# Editing a nanobody against an AraC/XylS-type protein

The target was an HTH araC/xylS-type domain-containing protein from Hyphomicrobiales. Its modelled binding site centred on an N-terminal strand, a neighbouring helix and the loop following that helix. All structures and outcomes described here were computed, and none rests on a binding measurement.

Target sequence: MRAGRSAQIVIVDCREPIHDKHGRAKLSPEPVKLALVLEESLDRQAVFSNGYSDYLLWPLTEQEVLRRLTACIVQFAQRSTPPFFSADPIVQNSCSLLAQRVDQQITLVELARMVGTNRTTLTTRFETSFGCGPMTWLRRYRMTEAADRLRNGHESIGKVAESFSYENSNNFSTAFKAFHGLSPLRYRKMIRRREKPA

Starting nanobody sequence: DVQLVESGGGLVQAGGSLRLSCAASGFTSTALYDYWGRQAPGKGREWVSGIVILDGSTAYASSVKGRFTISRDNAKNTLYLQMNNLKPEDTALYYCARYTWDPSELVVYNYWGQGTQVTVSS

The predicted pose of the binder on its target:
């Protein structure tokens, strides 16, 4: 699956008098918008009242752009950022629904309907948020929870597989080994061996 | 296509070590900042460590400082995270991410990979 992406900072060219072009900008709190302006045309009040977070003066030097942008993105990356498109209520609701239904089969069509969208839109939004689709997200979640179940419980491999909506333990074991590098049985043995007290 | 592909995750006991790799390919824009984040199931994303491309400076979340080391191999276009003295609370899906600058579009993009699972047994 290809890398997900989002625009975090957009520099809007405001060197020309703009009539309606930038008036159609999204009202979303992201991306952050910076206005590129000529010094002689700078109107700080207009910049901030039009929803820009700041401005850059033309002409830009490469060093100043890189330095200013890097400082901004370092702070942005280090904060408790909103989750990856977790401001996207469809993605957030979908993750909650999938987590509650790890023991059930659910199709992409059913999930999309439950959150009020279609398969294509849901997949695109998940790709943007996580770099993967909803069903891949669910598979990763199941494998993580299954490992915890194996570590903390005594259920048979087959019972654990059933708890995560696998029709049989062979399919579960294959998926578990692909994700964790070990079969479920070897995983449990390794964890219990290492947990024995000295 | 633009790709960030993580590898090196797995199961390790507490106190153990792992080294994650992130191979970057297909980028035509200037890289500004590479970082590792992590996400436990049902929880928000947490920034772990980052490296500024221009000057190589690094920073770490307080929860991992002194235990994790970020590094980058420019020739291989690969980002690394050496994780030592791992704890059960380090269990998460670890993903690499990159901020890029595209002067032709005047946009800073944040890219992220799919992640690699790290599981630390108690």
């Amino acid at each position: 699956m290809r890398a997900g992406r989002s625009a975090q900072i957009v520099i809007v060219d405001c060197r020309e008098p703009i009539h309606d072009k930038h008036g159609r900008a999204k009202l979303s709190p992201e991306p952050v918008k910076l206005a590129l302006v000529l010094e002689e045309s700078l109107d700080r009040q207009a910049v901030f009242s039009n929803g820009y977070s700041d401005y850059l003066l033309w002409p830009l030097t490469e060093q100043e752009v890189l330095r200013r942008l890097t400082a901004c993105i370092v702070q942005f990356a280090q904060r408790s950022t909103p989750p990856f498109f977790s401001a996207d209520p469809i993605v957030q609701n979908s993750c909650s629904l999938l987590a509650q239904r790890v023991d059930q089969q659910i199709t992409l069509v059913e999930l999309a309907r439950m959150v009020g969208t279609n398969r294509t839109t849901l997949t695109t939004r998940f790709e943007t948020s996580f770099g993967c689709g909803p069903m891949t997200w669910l598979r990763r979640y199941r494998m993580t929870e299954a490992a915890d179940r194996l570590r903390n419980g005594h259920e048979s491999i087959g019972k654990v597989a059933e708890s995560f909506s696998y029709e049989n333990s062979n399919n579960f074991s294959t998926a578990f080994k692909a994700f964790h590098g070990l079969s479920p049985l070897r995983y449990r043995k390794m964890i219990r061996r290492r947990e024995k007290p000295a | 296509d633009v790709q960030l592909v993580e590898s090196g995750g797995g199961l390790v006991q507490a106190g153990g070590s792992l080294r994650l790799s992130c191979a970057a390919s297909g980028f035509t824009s200037t890289a500004l900042y590479d970082y590792w984040g992590r996400q436990a199931p049902g929880k928000g994303r947490e920034w772990v460590s980052g490296i500024v491309i221009l000057d190589g400076s690094t920073a770490y979340a307080s929860s991992v400082k002194g235990r994790f080391t970020i590094s980058r191999d420019n020739a291989k276009n690969t980002l690394y995270l050496q994780m030592n003295n791992l704890k059960p609370e380090d269990t998460a899906l670890y993903y690499c991410a990159r901020y890029t600058w595209d002067p032709s579009e005047l946009v800073v993009y944040n890219y992220w990979g799919q992640g690699t699972q790290v599981t630390v047994s108690s």

Residues are numbered sequentially along each chain, without an antibody numbering scheme. In the starting complex, the binder's third complementarity-determining region (CDR3) and the adjoining framework ran alongside the target strand from G4 to I11, joined to it by backbone hydrogen bonds. CDR1 and CDR2 rested against the target helix around T70 and I73. A script chose the edits, applying each to the best design so far, here called the parent sequence.

## 1. W to Y at position 101

The edit of W to Y at position 101, in CDR3, raised predicted affinity. The tryptophan had lain against target I11, V65 and L69, where strand and helix meet. Tyrosine kept V65 and L69 but exchanged I11 for L66, while binder Q39 gained a contact with target A87. The smaller aromatic ring may have fitted this hydrophobic surface more comfortably. Y101 was carried forward.

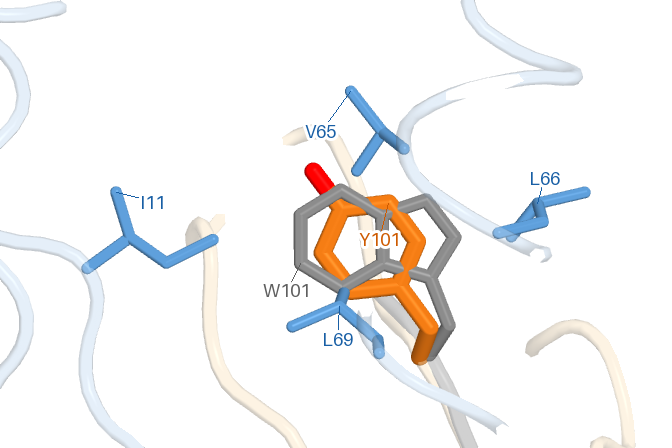
W to Y at position 101 near target I11, V65, L66 and L69, with the old binder laid onto the new pose, the old side chain gray, the new one orange and target residues blue. Each close-up shows one of several predicted models, with close polar atoms joined by dashes; some don't hold up in repeat predictions, and the text doesn't count them.

## 2. Y to W at position 111

Changing Y to W at position 111, at the end of CDR3, left predicted affinity about the same. Tryptophan still lay against target R5 but lacked the tyrosine's hydrogen bond to it. The pose shifted, so that binder V2 and L4 left target A3, while binder L93 and Y95 reached target M1. Gains and losses plausibly cancelled, and the parent sequence kept Y111.

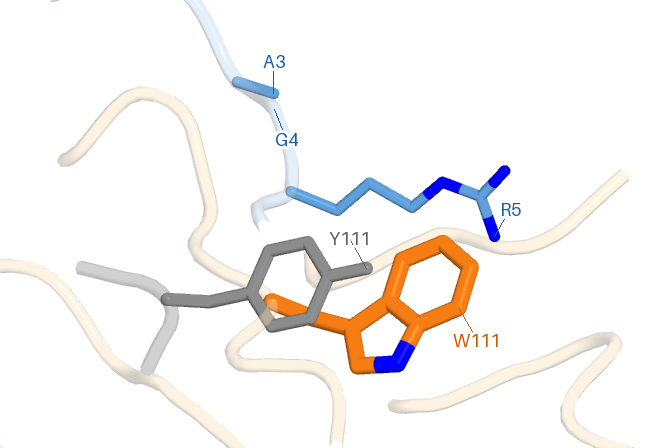
Y to W at position 111, beside target A3, G4 and R5.

## 3. V to M at position 107

The variant with V to M at position 107, in CDR3, underperformed the parent sequence in silico. Valine had touched target A7, and methionine reached V10 as well. However, the binder moved, losing contacts with target A87 and L66 and the hydrogen bond from its R45 to the backbone of target F85. The longer side chain seemed to gain locally at the expense of the wider fit, and V107 stayed.

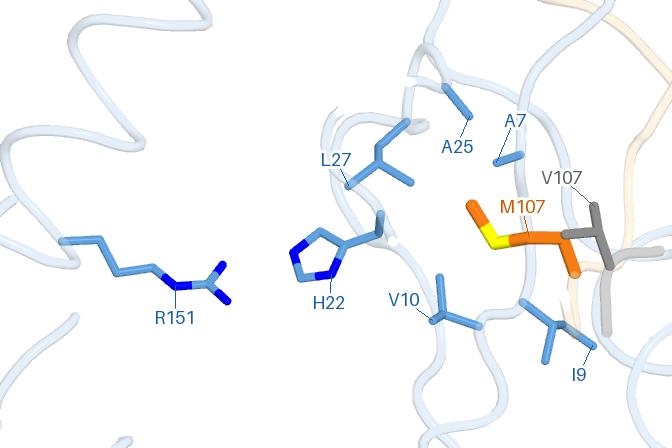
V to M at position 107, with target residues including A7, I9 and V10.

## 4. V to M at position 108

Predicted affinity fell sharply with V to M at position 108. This CDR3 valine had formed backbone hydrogen bonds with target Q8 and I9 and nestled against I9 and L69. With methionine, the binder could not be placed reliably, so there were no new contacts to interpret. One inference is that a longer side chain lacked room while the backbones remained paired. The edit was discarded.

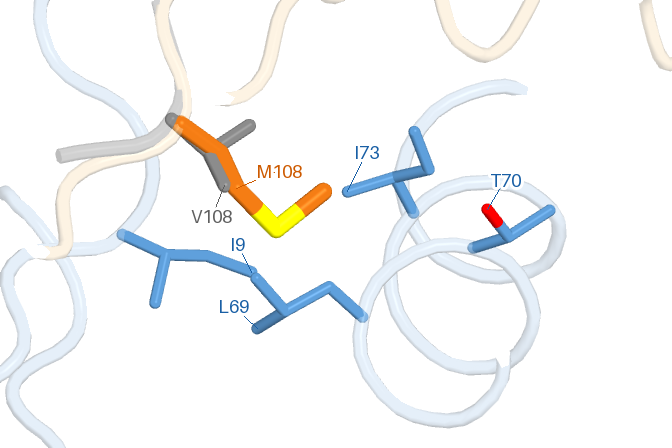
V to M at position 108, with the variant laid onto the earlier pose near target I9, L69, T70 and I73.

## 5. Y to I at position 99

With Y to I at position 99, early in CDR3, the variant roughly matched the parent sequence in silico. Isoleucine preserved the contacts with target I73 and A77 and gave up Q8, while other contacts came and went elsewhere. An aliphatic side chain apparently served this nonpolar helix face about as well as a ring. The parent sequence retained Y99.

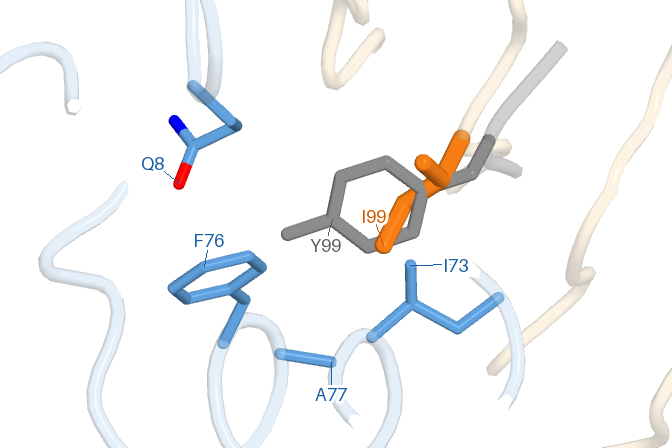
Y to I at position 99, among target Q8, I73, F76 and A77.

## 6. L to V at position 106

Editing L to V at position 106, in CDR3, lowered predicted affinity. Both residues touched target I11 and hydrogen-bonded to its backbone, but only leucine extended to target R194. The pose also shifted, and the binder framework lost contacts with target A3, T81 and A87. Leucine's extra reach may have helped to seat the binder, and it was kept.

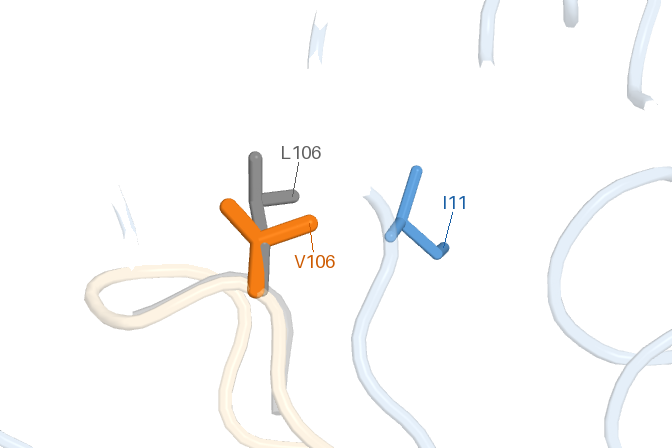
L to V at position 106 next to target I11, with the old binder laid onto the new pose.

## 7. Y to F at position 109

The CDR3 edit of Y to F at position 109 underperformed in silico. The ring still rested on target R5 and A7, but the hydrogen bond to target R151 disappeared, as did that between binder R45 and the backbone of target F85. Because the two residues differ only by a hydroxyl, the result suggested that this polar tip was useful. Y109 remained.

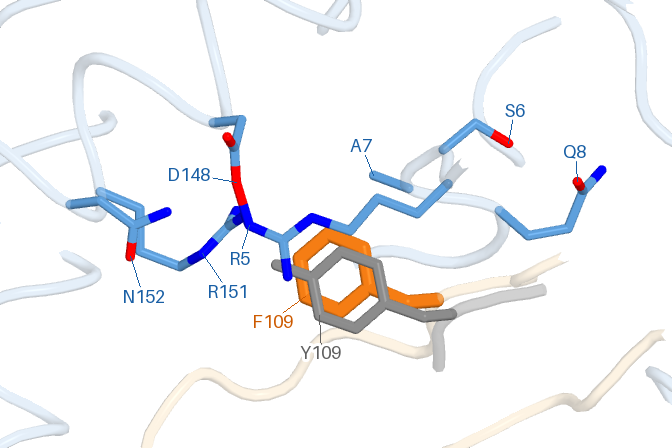
Y to F at position 109, with target residues including R5, A7, D148 and R151.

## 8. P to E at position 103

Predicted affinity fell on changing P to E at position 103, within CDR3. Proline had made no lasting contact with the target, whereas glutamate brought a negative charge close to target E62. Binder Y109 also lost its hydrogen bond to target R151. Charge repulsion was a likely cause, although removing proline's restraint on the loop could have contributed. The edit was not retained.

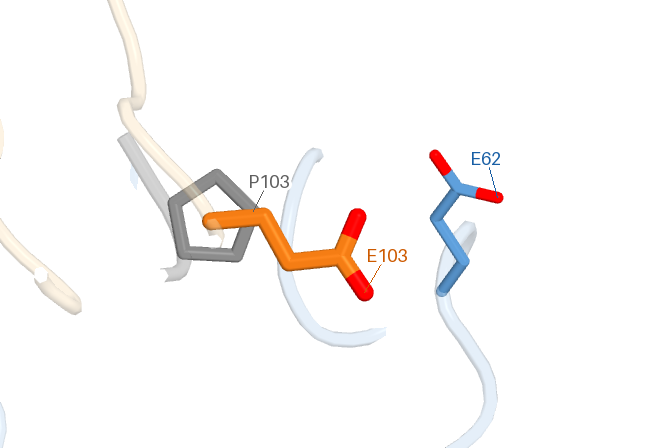
P to E at position 103 near target E62, with the old binder laid onto the new pose.

## 9. Y to L at position 101

A variant carrying Y to L at position 101 underperformed the parent sequence in silico. Tyrosine had spanned target V65, L66 and L69, of which leucine reached only L69. The binder shifted, and its Q39 and R45 lost contacts with the target loop. Together with variant 1, this suggested that size and shape mattered beyond hydrophobicity, with tyrosine fitting better than either tryptophan or leucine. Y101 was kept.

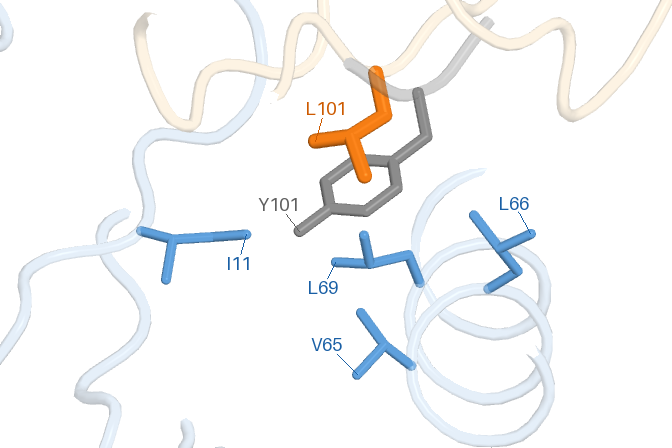
Y to L at position 101, facing target I11, V65, L66 and L69.

## 10. V to Y at position 108

The edit of V to Y at position 108 caused a large fall in predicted affinity. Valine had paired with the target strand and touched I9 and L69, but the tyrosine variant yielded no dependable arrangement of the complex. As with methionine, excess bulk between strand and helix was a reasonable explanation. The parent sequence was unchanged.

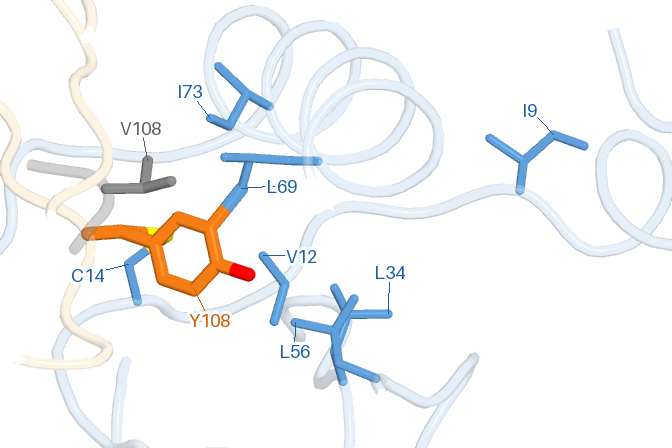
V to Y at position 108, with target residues including I9, L69 and I73.

## 11. N to L at position 110

With N to L at position 110, in CDR3, the variant outperformed the parent sequence in silico. Both residues made a backbone hydrogen bond with target S6 and touched Q8, so local contacts did not explain the gain. Elsewhere, binder Y101 reached target I11, binder L106 met target M190, and binder E105 hydrogen-bonded to target Y187. Leucine generally suits an extended strand better than asparagine and is easier to bury, either of which might have settled CDR3. L110 joined Y101 in the parent sequence.

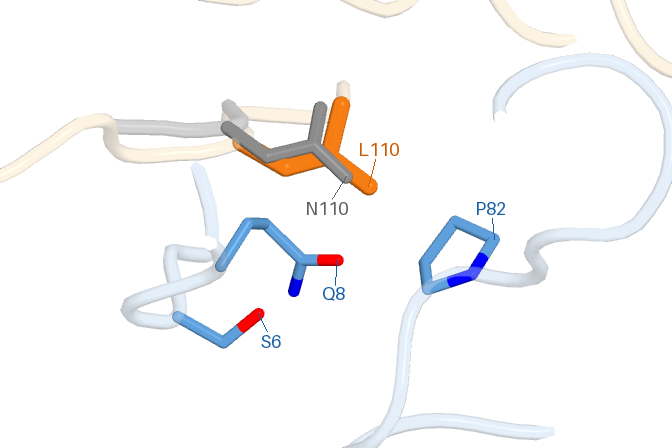
N to L at position 110, beside target S6, Q8 and P82.

## 12. L to D at position 110

Predicted affinity fell steeply after the edit of L to D at position 110. The contacts with target S6 and Q8 persisted, although binder L4 parted from target A3 and binder Q39 lost its hydrogen bond and packing with target A87. The order of leucine, asparagine and then aspartate was consistent with a rising cost of shielding more polar side chains from water. L110 stayed.

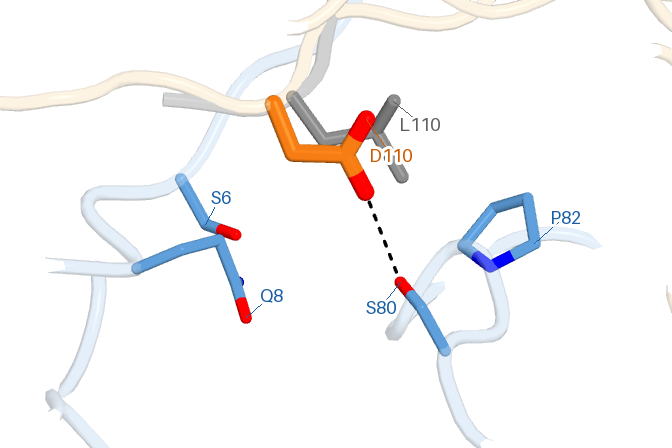
L to D at position 110, near target S6, Q8, S80 and P82.

## 13. V to W at position 108

The variant with V to W at position 108 underperformed in silico by a wide margin. In the parent sequence, valine now touched target I73 as well as I9 and L69. No trustworthy pose emerged for tryptophan, whose double ring was probably too large for that hydrophobic recess. The edit was dropped.

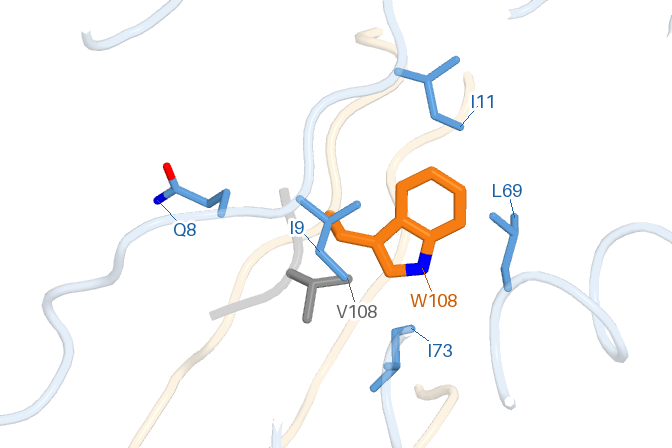
V to W at position 108, among target Q8, I9, I11, L69 and I73.

## 14. V to Y at position 108

Repeated on the parent sequence containing L110, V to Y at position 108 again lowered predicted affinity greatly. The valine's backbone pairing and hydrophobic contacts gave way to a complex too uncertain to interpret. The gain at position 110 had evidently not relaxed the apparent size limit, and V108 was retained.

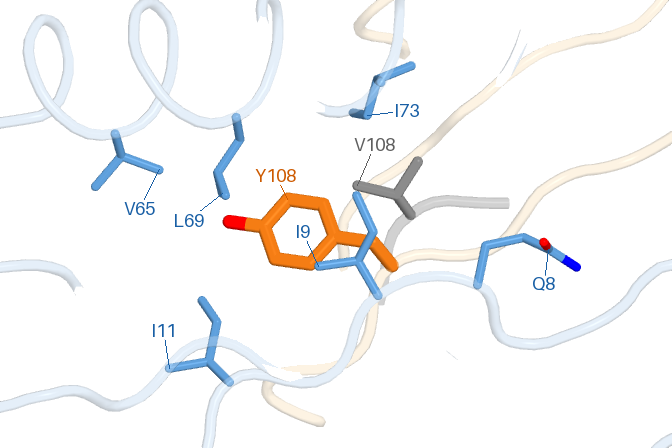
V to Y at position 108, with target residues including I9, V65, L69 and I73.

## 15. E to Q at position 105

Predicted affinity rose with E to Q at position 105, in CDR3. Glutamate had formed a salt bridge with target R151, hydrogen-bonded to Y187 and touched I191. Glutamine instead lay against target N152 and hydrogen-bonded to it. Among other changes, binder Y109 gained a hydrogen bond to target D148, and binder R45 and L93 gained contacts with target F85. A neutral amide, able both to donate and to accept hydrogen bonds, may have suited this mixed-charge patch well enough to outweigh the lost salt bridge. Q105 was carried forward.

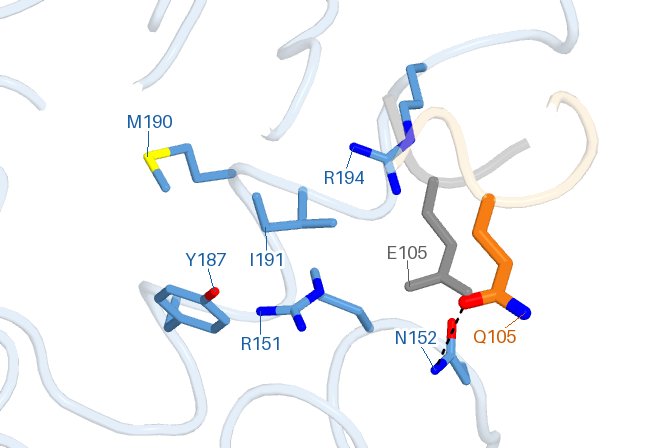
E to Q at position 105, with target residues including R151, N152, Y187 and I191.

## The final design

Variant 15 was the best overall, combining W to Y at position 101, E to Q at position 105 and N to L at position 110. It far outperformed the starting nanobody in silico, and its interface was predicted with confidence.

Final nanobody sequence: DVQLVESGGGLVQAGGSLRLSCAASGFTSTALYDYWGRQAPGKGREWVSGIVILDGSTAYASSVKGRFTISRDNAKNTLYLQMNNLKPEDTALYYCARYTYDPSQLVVYLYWGQGTQVTVSS

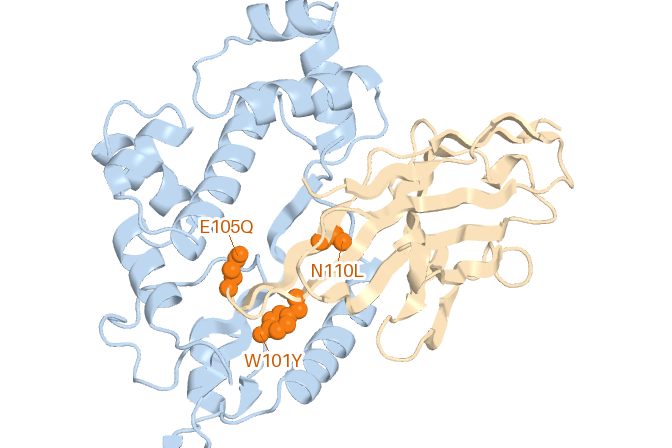
The whole final complex, with the target pale blue, the binder pale orange and side chains that differ from the start as orange spheres.

## What the predictions favoured

The modelled interface rested on backbone pairing between the target's N-terminal strand and binder positions 106, 108, 110 and 112. CDR1, CDR2 and framework residues added contacts on the target helix and loop, but were never edited.

Along CDR3, the predictions favoured hydrophobic side chains of particular sizes: tyrosine at 101 against the helix, leucine at 106 and 110, and compact valine at 107 and especially 108. Facing target D148, R151 and N152, they favoured neutral hydrogen-bonding groups, namely glutamine at binder position 105 and tyrosine at 109. Binder positions 99 and 111 were more tolerant, accepting isoleucine and tryptophan respectively without clear benefit.

The changes most strongly disfavoured were added bulk at binder position 108 and aspartate at 110. The predictions also argued against lengthening 107, shortening 106, replacing the ring at 101 with leucine, removing the hydroxyl at 109, and placing a negative charge at 103 beside target E62.